The starting design is a helical minibinder of 68 residues, set against a methyltransferase domain-containing protein from the TACK group of archaea. Every structure and outcome described here comes from computational prediction, and none has been measured.

Target sequence: MEEFYLFLAPYVPSSIPVIEQMLKLAKLKPGEVLFDLGAGDGRAITMAAKVFGARAVGVELREDLAKKALSAIHENNLSNRITIVNDDIFNVNLKSADVVFLYLTTSANEKIRPKLERELKKGTRIVTHDYEIVQWKPIKVENFCENPKIGYPTHTLYLYIIN

Starting design: GITPAELIERLAAAVDPRDARLTENVAALRKILAVYQRDAGRMSEIDRKDPPLMFFRTSEYVIQQLAQ

The predicted pose of the binder on its target:
Amino acid sequence: MEEFYLFLAPYVPSSIPVIEQMLKLAKLKPGEVLFDLGAGDGRAITMAAKVFGARAVGVELREDLAKKALSAIHENNLSNRITIVNDDIFNVNLKSADVVFLYLTTSANEKIRPKLERELKKGTRIVTHDYEIVQWKPIKVENFCENPKIGYPTHTLYLYIIN
Amino acid sequence: GITPAELIERLAAAVDPRDARLTENVAALRKILAVYQRDAGRMSEIDRKDPPLMFFRTSEYVIQQLAQ
């Protein structure tokens, strides 16, 4: 049962407007390194590089999604700025990250929290979509509406910083 | 109103069975609902928050994809 949320979670990507808002909330700067832990088809790392001028590492366990992410990187001519790692997020060292992008469950966040505490350098920002890191206090919580005119869809975004 | 089980069946009926990703998402909705109904009493307070939000986001995604 407890492994259900880590390995059977359906592929539901963050939408492009949500990703952009998360990267703005994290104040991602040109030249900084974004880690996307569960990169999916690579849309967040692609935006990080293409729009924000960042470097990025995408970690994705599913081979089919990792291949899609790699294809997107090649099509956008971003291979010199983005690395895809087809592996478990627990196997990837995070010490070079300036920003960590998370769209995992609350349960998964709790399992990875000790790794984040152990490996992230001081000052690294962590931005999460919908699911908080419950033992941490966010420095900002943002309720984001994709279409303000109709008030829907809405998302909760959490920003944390390593002290 | 519509129950989670009724929503799943409507989505299952609407999804093209040859669409592997949406078919996978509908199967995930069934599993999320089954796990929550069976196991919610044994889940920690933290873990109990995940299934309703996972169900909401997954069903929202399927609906959005069908509307395209």

The binder meets the target with its second and third helices. On the second, Arg21 and Glu24 form salt bridges with the target's Asp64 and Arg62. Along the third, Asp50 hydrogen-bonds to the target's Thr106 and Ser107, Met54 lies against its Tyr5, Ala9 and Thr105, and Arg57 pairs with its Asp130. Thr58 and Tyr61 rest on the target loop running from Pro10 to Pro13.

If Lys31 to Ile, Asp50 to Ala and Pro51 to Leu are introduced together, the binder is predicted to bind worse. Ile31 gains contact with the target's Phe4 and Leu8, and Leu51 meets its Tyr5 as the proline did. Ala50, however, gives up the hydrogen bonds to the target's Thr106 and Ser107. That loss is a plausible cause, although this design cannot separate the replacements.

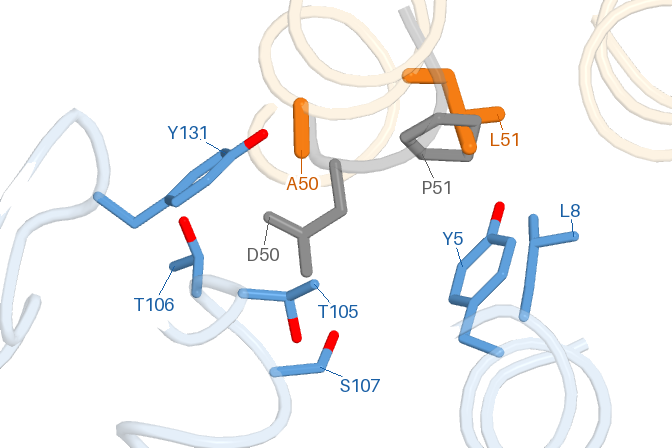
Asp50 to Ala and Pro51 to Leu near the target's Tyr5, Thr106 and Ser107, with old side chains in gray, new ones in orange and target residues in blue. In every panel, a dashed line is a polar contact in that particular model; the text counts only contacts that most of the models share.

Applied to the starting design, Thr58 to Ala is predicted to be about neutral for binding. In the third helix, alanine keeps the contact with the target's Pro10 but no longer reaches its Val12, which suggests that the threonine's extra bulk contributes little.

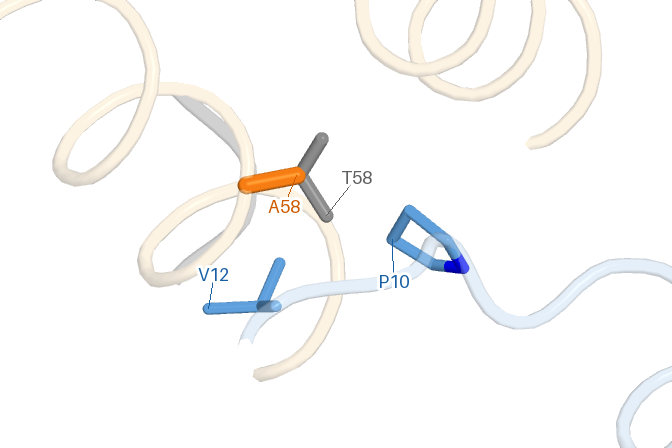
Thr58 to Ala beside the target's Pro10 and Val12.

Against the starting design, the combination of Asp50 to Ser, Leu53 to Asn and Arg57 to Tyr gives far weaker predicted binding. No reliable placement of the binder emerges, so its new contacts cannot be described. The original residues form a strip along the third helix, facing the target's Thr106, Ser107, Asp130 and Tyr131, and any of the replacements could be responsible.

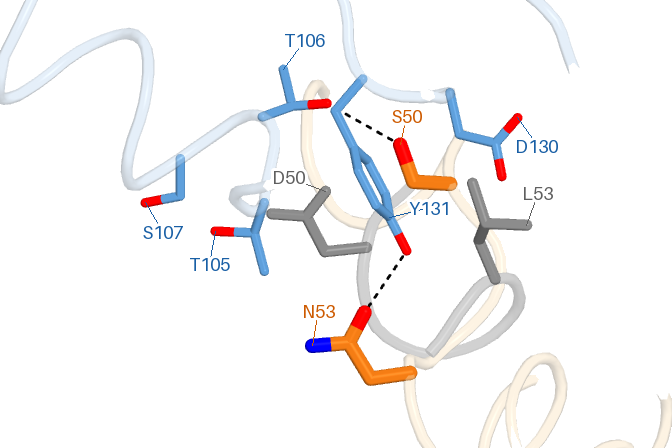
Asp50 to Ser and Leu53 to Asn with the target's Thr106, Ser107, Asp130 and Tyr131.

If Met54 is changed to Thr, the binder is expected to bind far worse, and its position again becomes uncertain. Methionine's long, flexible side chain spans the target's Tyr5, Ala9 and Thr105. The short, branched threonine probably cannot fill that space, and it is also less suited to a helix.

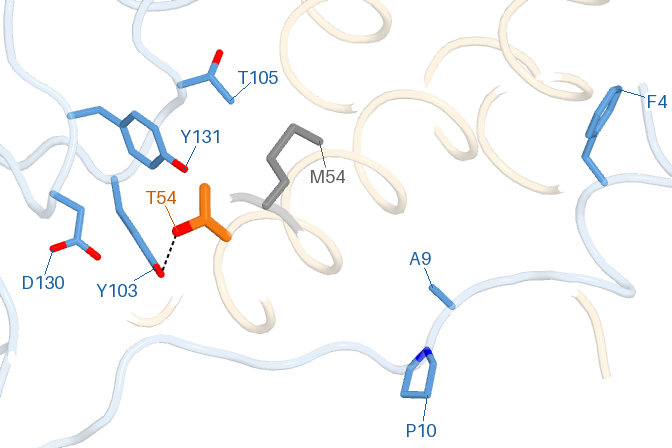
Met54 to Thr among the target's Ala9, Pro10, Thr105 and Tyr131.

Thr58 to Ile leaves the predicted binding of the starting design about unchanged. The binder shifts, and isoleucine meets the target's Tyr11 in place of Pro10 and Val12. New contacts with the target's Phe7 appear while the salt bridge from binder Arg21 disappears, so gains and losses may cancel.

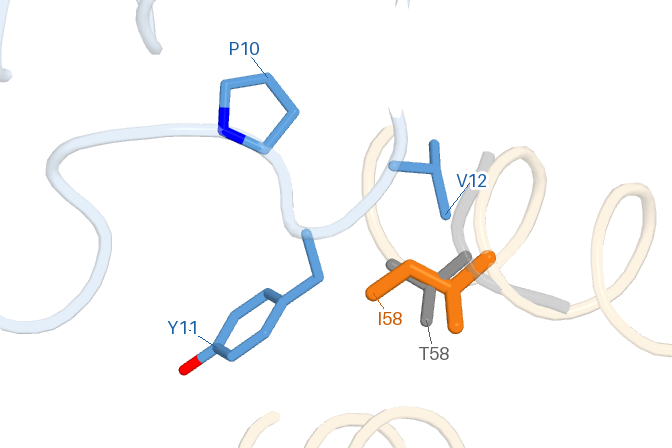
Thr58 to Ile beside the target's Pro10, Tyr11 and Val12.

Compared with the starting design, Tyr61 to Ile is roughly equivalent in predicted binding. Isoleucine keeps the target's Val12 but loses its Pro13. The binder again moves, trading the salt bridges of its Arg21 and Glu24 for nonpolar contacts with the target's Phe7 and Tyr11. The ring at position 61 thus seems dispensable.

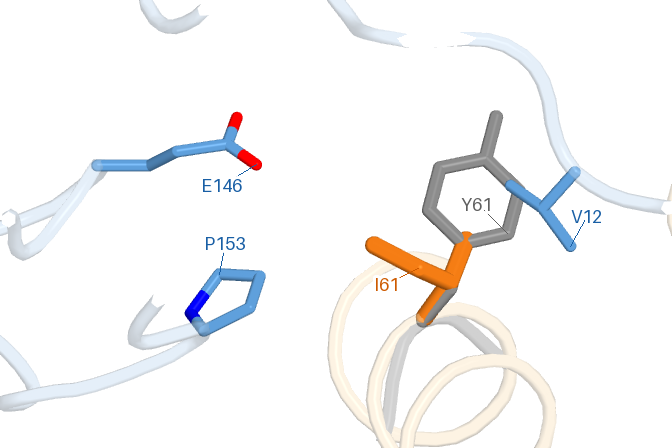
Tyr61 to Ile with the target's Val12, Glu146 and Pro153, the old binder laid onto the new pose.

If Arg21 is replaced by Tyr, the binder is predicted to bind better. Arginine pairs with the target's Asp64 but also brings a positive charge close to its Lys68. Tyrosine keeps a hydrogen bond to Asp64 and lays its ring against the target's Tyr11, Leu65 and Lys68. Broader packing and relief from repulsion probably both help, and this becomes the best design so far.

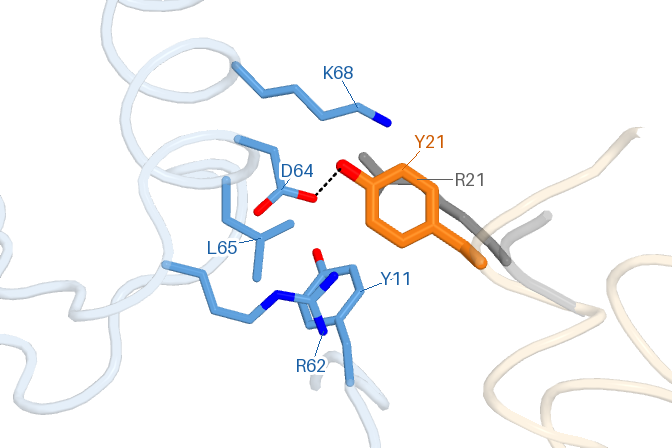
Arg21 to Tyr among the target's Tyr11, Asp64, Leu65 and Lys68.

Applied to this new design, Tyr21 to Ile disfavors predicted binding. Isoleucine touches only the target's Tyr11, losing the hydrogen bond and the contacts with the helix that carries Asp64. Since both side chains are uncharged, tyrosine's advantage appears to lie in its reach and its hydroxyl group, and it is retained.

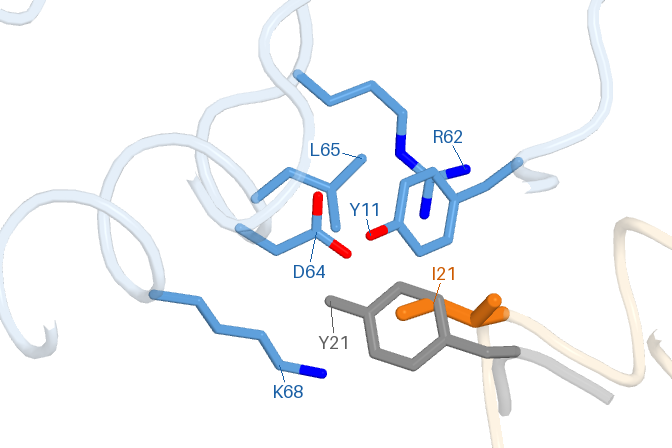
Tyr21 to Ile among the target's Tyr11, Asp64, Leu65 and Lys68.

Relative to the best design so far, Lys31 to Gln, Pro51 to Ala and Phe56 to His together give stronger predicted binding. Position 31 moves from the target's Leu8 to a light contact with its Phe7, position 51 loses the target's Tyr5, and position 56 has no lasting contact before or after. The contacts do not explain the gain, and no single replacement can be credited. All three are carried forward.

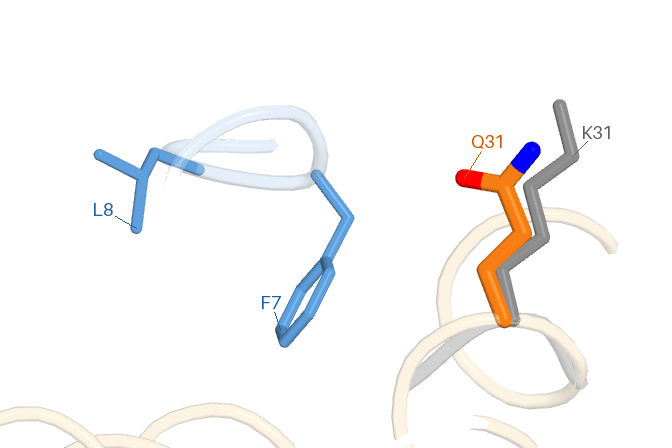
Lys31 to Gln beside the target's Phe7 and Leu8.

If Pro52 is then changed to Gln, binding is expected to improve. Neither residue makes a persistent contact with the target, although the binder's Asp50 regains a contact with the target's Thr105 that the previous step had lost. Proline lacks a backbone amide hydrogen, so its removal may steady the third helix near Asp50. Gln52 is kept.

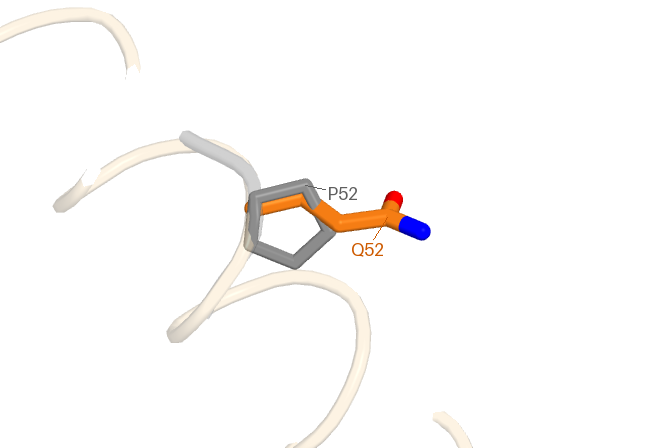
Pro52 to Gln, with no target residue close enough to be drawn.

Applied to the best design so far, Gln31 to Leu, Asp39 to Gly and Tyr61 to Met jointly disfavor predicted binding. Leu31 only grazes the target's Phe7 and Leu8, Gly39 loses a faint contact with its Met1, and Met61 keeps its Val12 but not Pro13. The binder's Tyr21 also loses its hold on the target's Asp64, Leu65 and Lys68, which may matter more than these local changes.

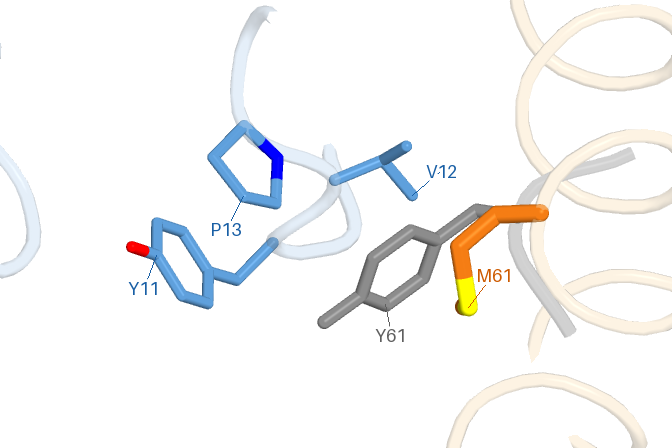
Tyr61 to Met beside the target's Tyr11, Val12 and Pro13.

Against the best design so far, Glu60 to Arg gives far weaker predicted binding. Both side chains lie against the target's Pro153, but the binder's Arg57, one helical turn away, now loses its contact and hydrogen bond with the target's His155. Glutamate may help to position Arg57, whereas a second positive charge would repel it.

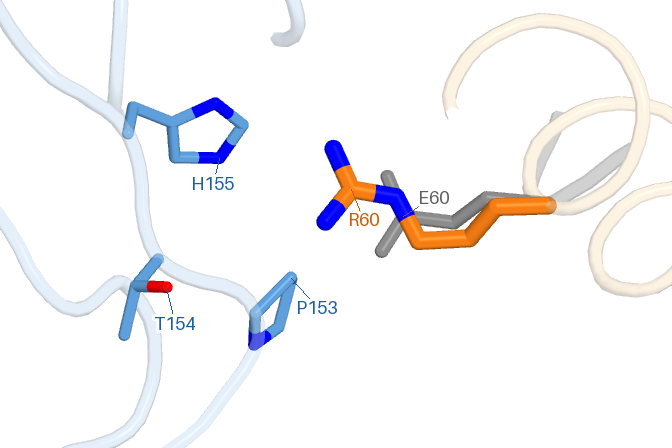
Glu60 to Arg beside the target's Pro153, Thr154 and His155.

If Asp50 alone is replaced by Leu, the binder is predicted to bind far worse, with no dependable placement on the target. Aspartate hydrogen-bonds to both the backbone and the side chains of the target's Thr106 and Ser107, at the start of a helix, where a negative charge is generally favorable. Leucine is similar in shape but can accept no such bonds.

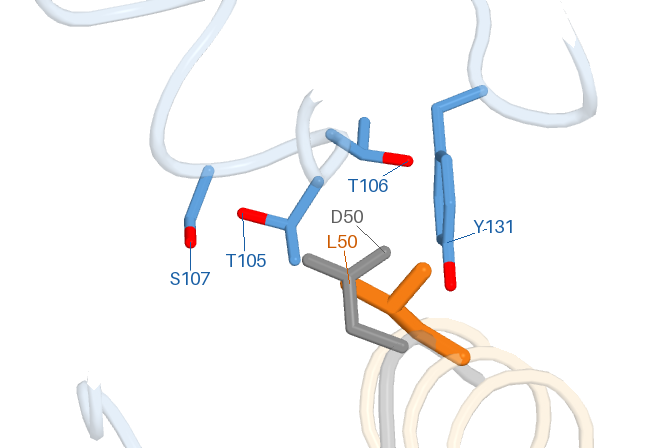
Asp50 to Leu with the target's Thr105, Thr106, Ser107 and Tyr131, the variant laid onto the earlier design's pose.

In the best design so far, Asn25 to Ile is unfavorable to predicted binding. Asparagine, on the second helix, hydrogen-bonds to the backbone of the target's Tyr11, whereas isoleucine rests against its Val12. The binder shifts, and its Tyr21 parts from the target's Asp64, Leu65 and Lys68. The asparagine's bond may therefore help keep this helix in register.

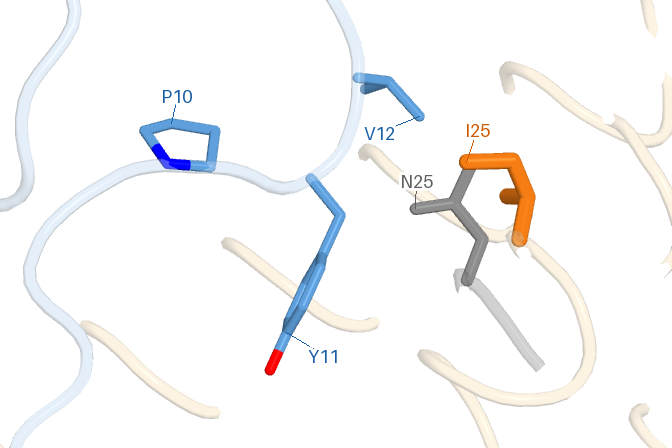
Asn25 to Ile beside the target's Pro10, Tyr11 and Val12.

Compared with the best design so far, Arg57 to Phe is far weaker in predicted binding. Arginine forms a salt bridge with the target's Asp130 and hydrogen-bonds to its His155 and the backbone of its Thr154. Phenylalanine still touches Asp130 but supplies neither charge nor hydrogen-bond donors, probably leaving the carboxylate covered without a partner.

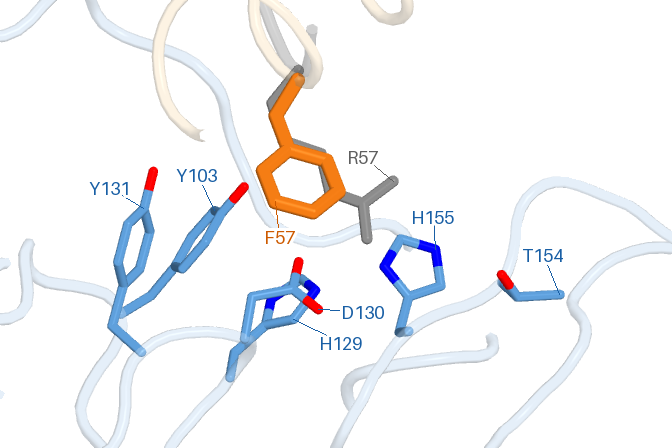
Arg57 to Phe among the target's Asp130, Tyr131, Thr154 and His155.

If Leu53 is changed to Ile, the binder is expected to bind about equally well. Both side chains lie against the target's Asp130 and Tyr131, so branching appears to matter little here. Leucine stays in place.

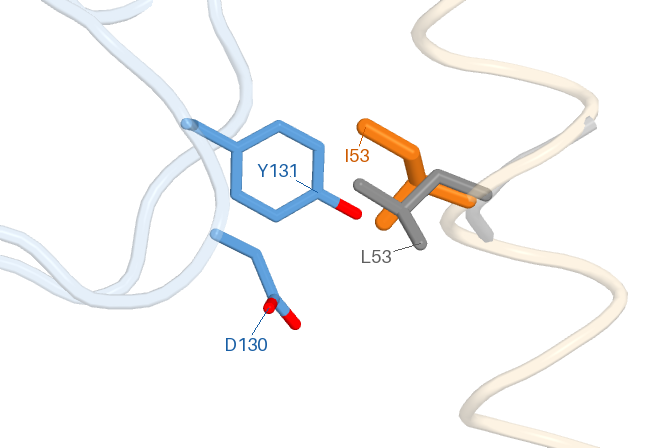
Leu53 to Ile beside the target's Asp130 and Tyr131.

Applied to the best design so far, Asp50 to Arg strongly disfavors predicted binding and leaves the binder without a credible placement. Arginine is long, positive and a hydrogen-bond donor, at a site where the target's Thr106 and Ser107 seem to need a compact acceptor. That reading also fits the weaker predictions for designs carrying alanine, serine or leucine here.

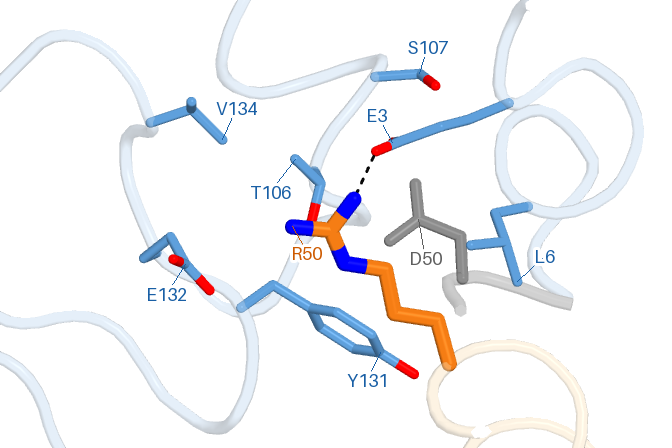
Asp50 to Arg near the target's Thr106, Ser107, Tyr131 and Glu132.

The best design overall carries Arg21 to Tyr, Lys31 to Gln, Pro51 to Ala, Pro52 to Gln and Phe56 to His. It is predicted to bind far better than the starting design, and its interface is modelled with confidence.

Final design: GITPAELIERLAAAVDPRDAYLTENVAALRQILAVYQRDAGRMSEIDRKDAQLMFHRTSEYVIQQLAQ

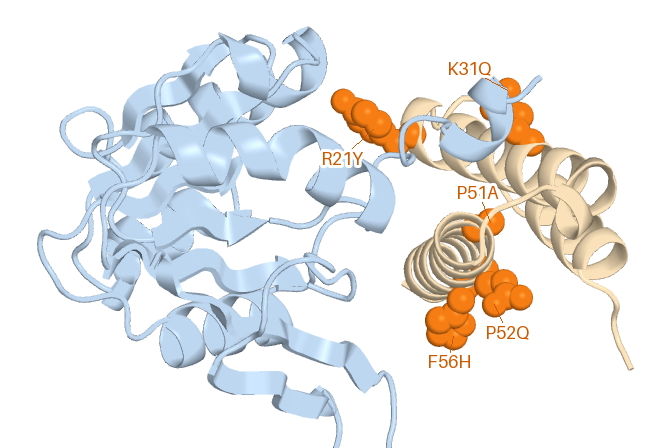
The final complex, with the target in pale blue, the binder in pale orange and the side chains that differ from the start as orange spheres.

For this target, the predictions favor a third helix with aspartate at position 50 to meet the target's Thr106 and Ser107, methionine at 54 against its Thr105, and arginine at 57 to engage its Asp130, Thr154 and His155, with glutamate nearby at 60. On the second helix they favor tyrosine at 21, bridging the target's Tyr11 and Asp64, and asparagine at 25 for the backbone of Tyr11. Glutamine is preferred to proline at 52, while binder positions 53, 58 and 61 tolerate the aliphatic replacements tried singly. The predictions argue against nonpolar side chains in place of the hydrogen bonds at 25, 50 and 57, against positive charge at 50 or 60, and against short, branched residues at 21 or 54.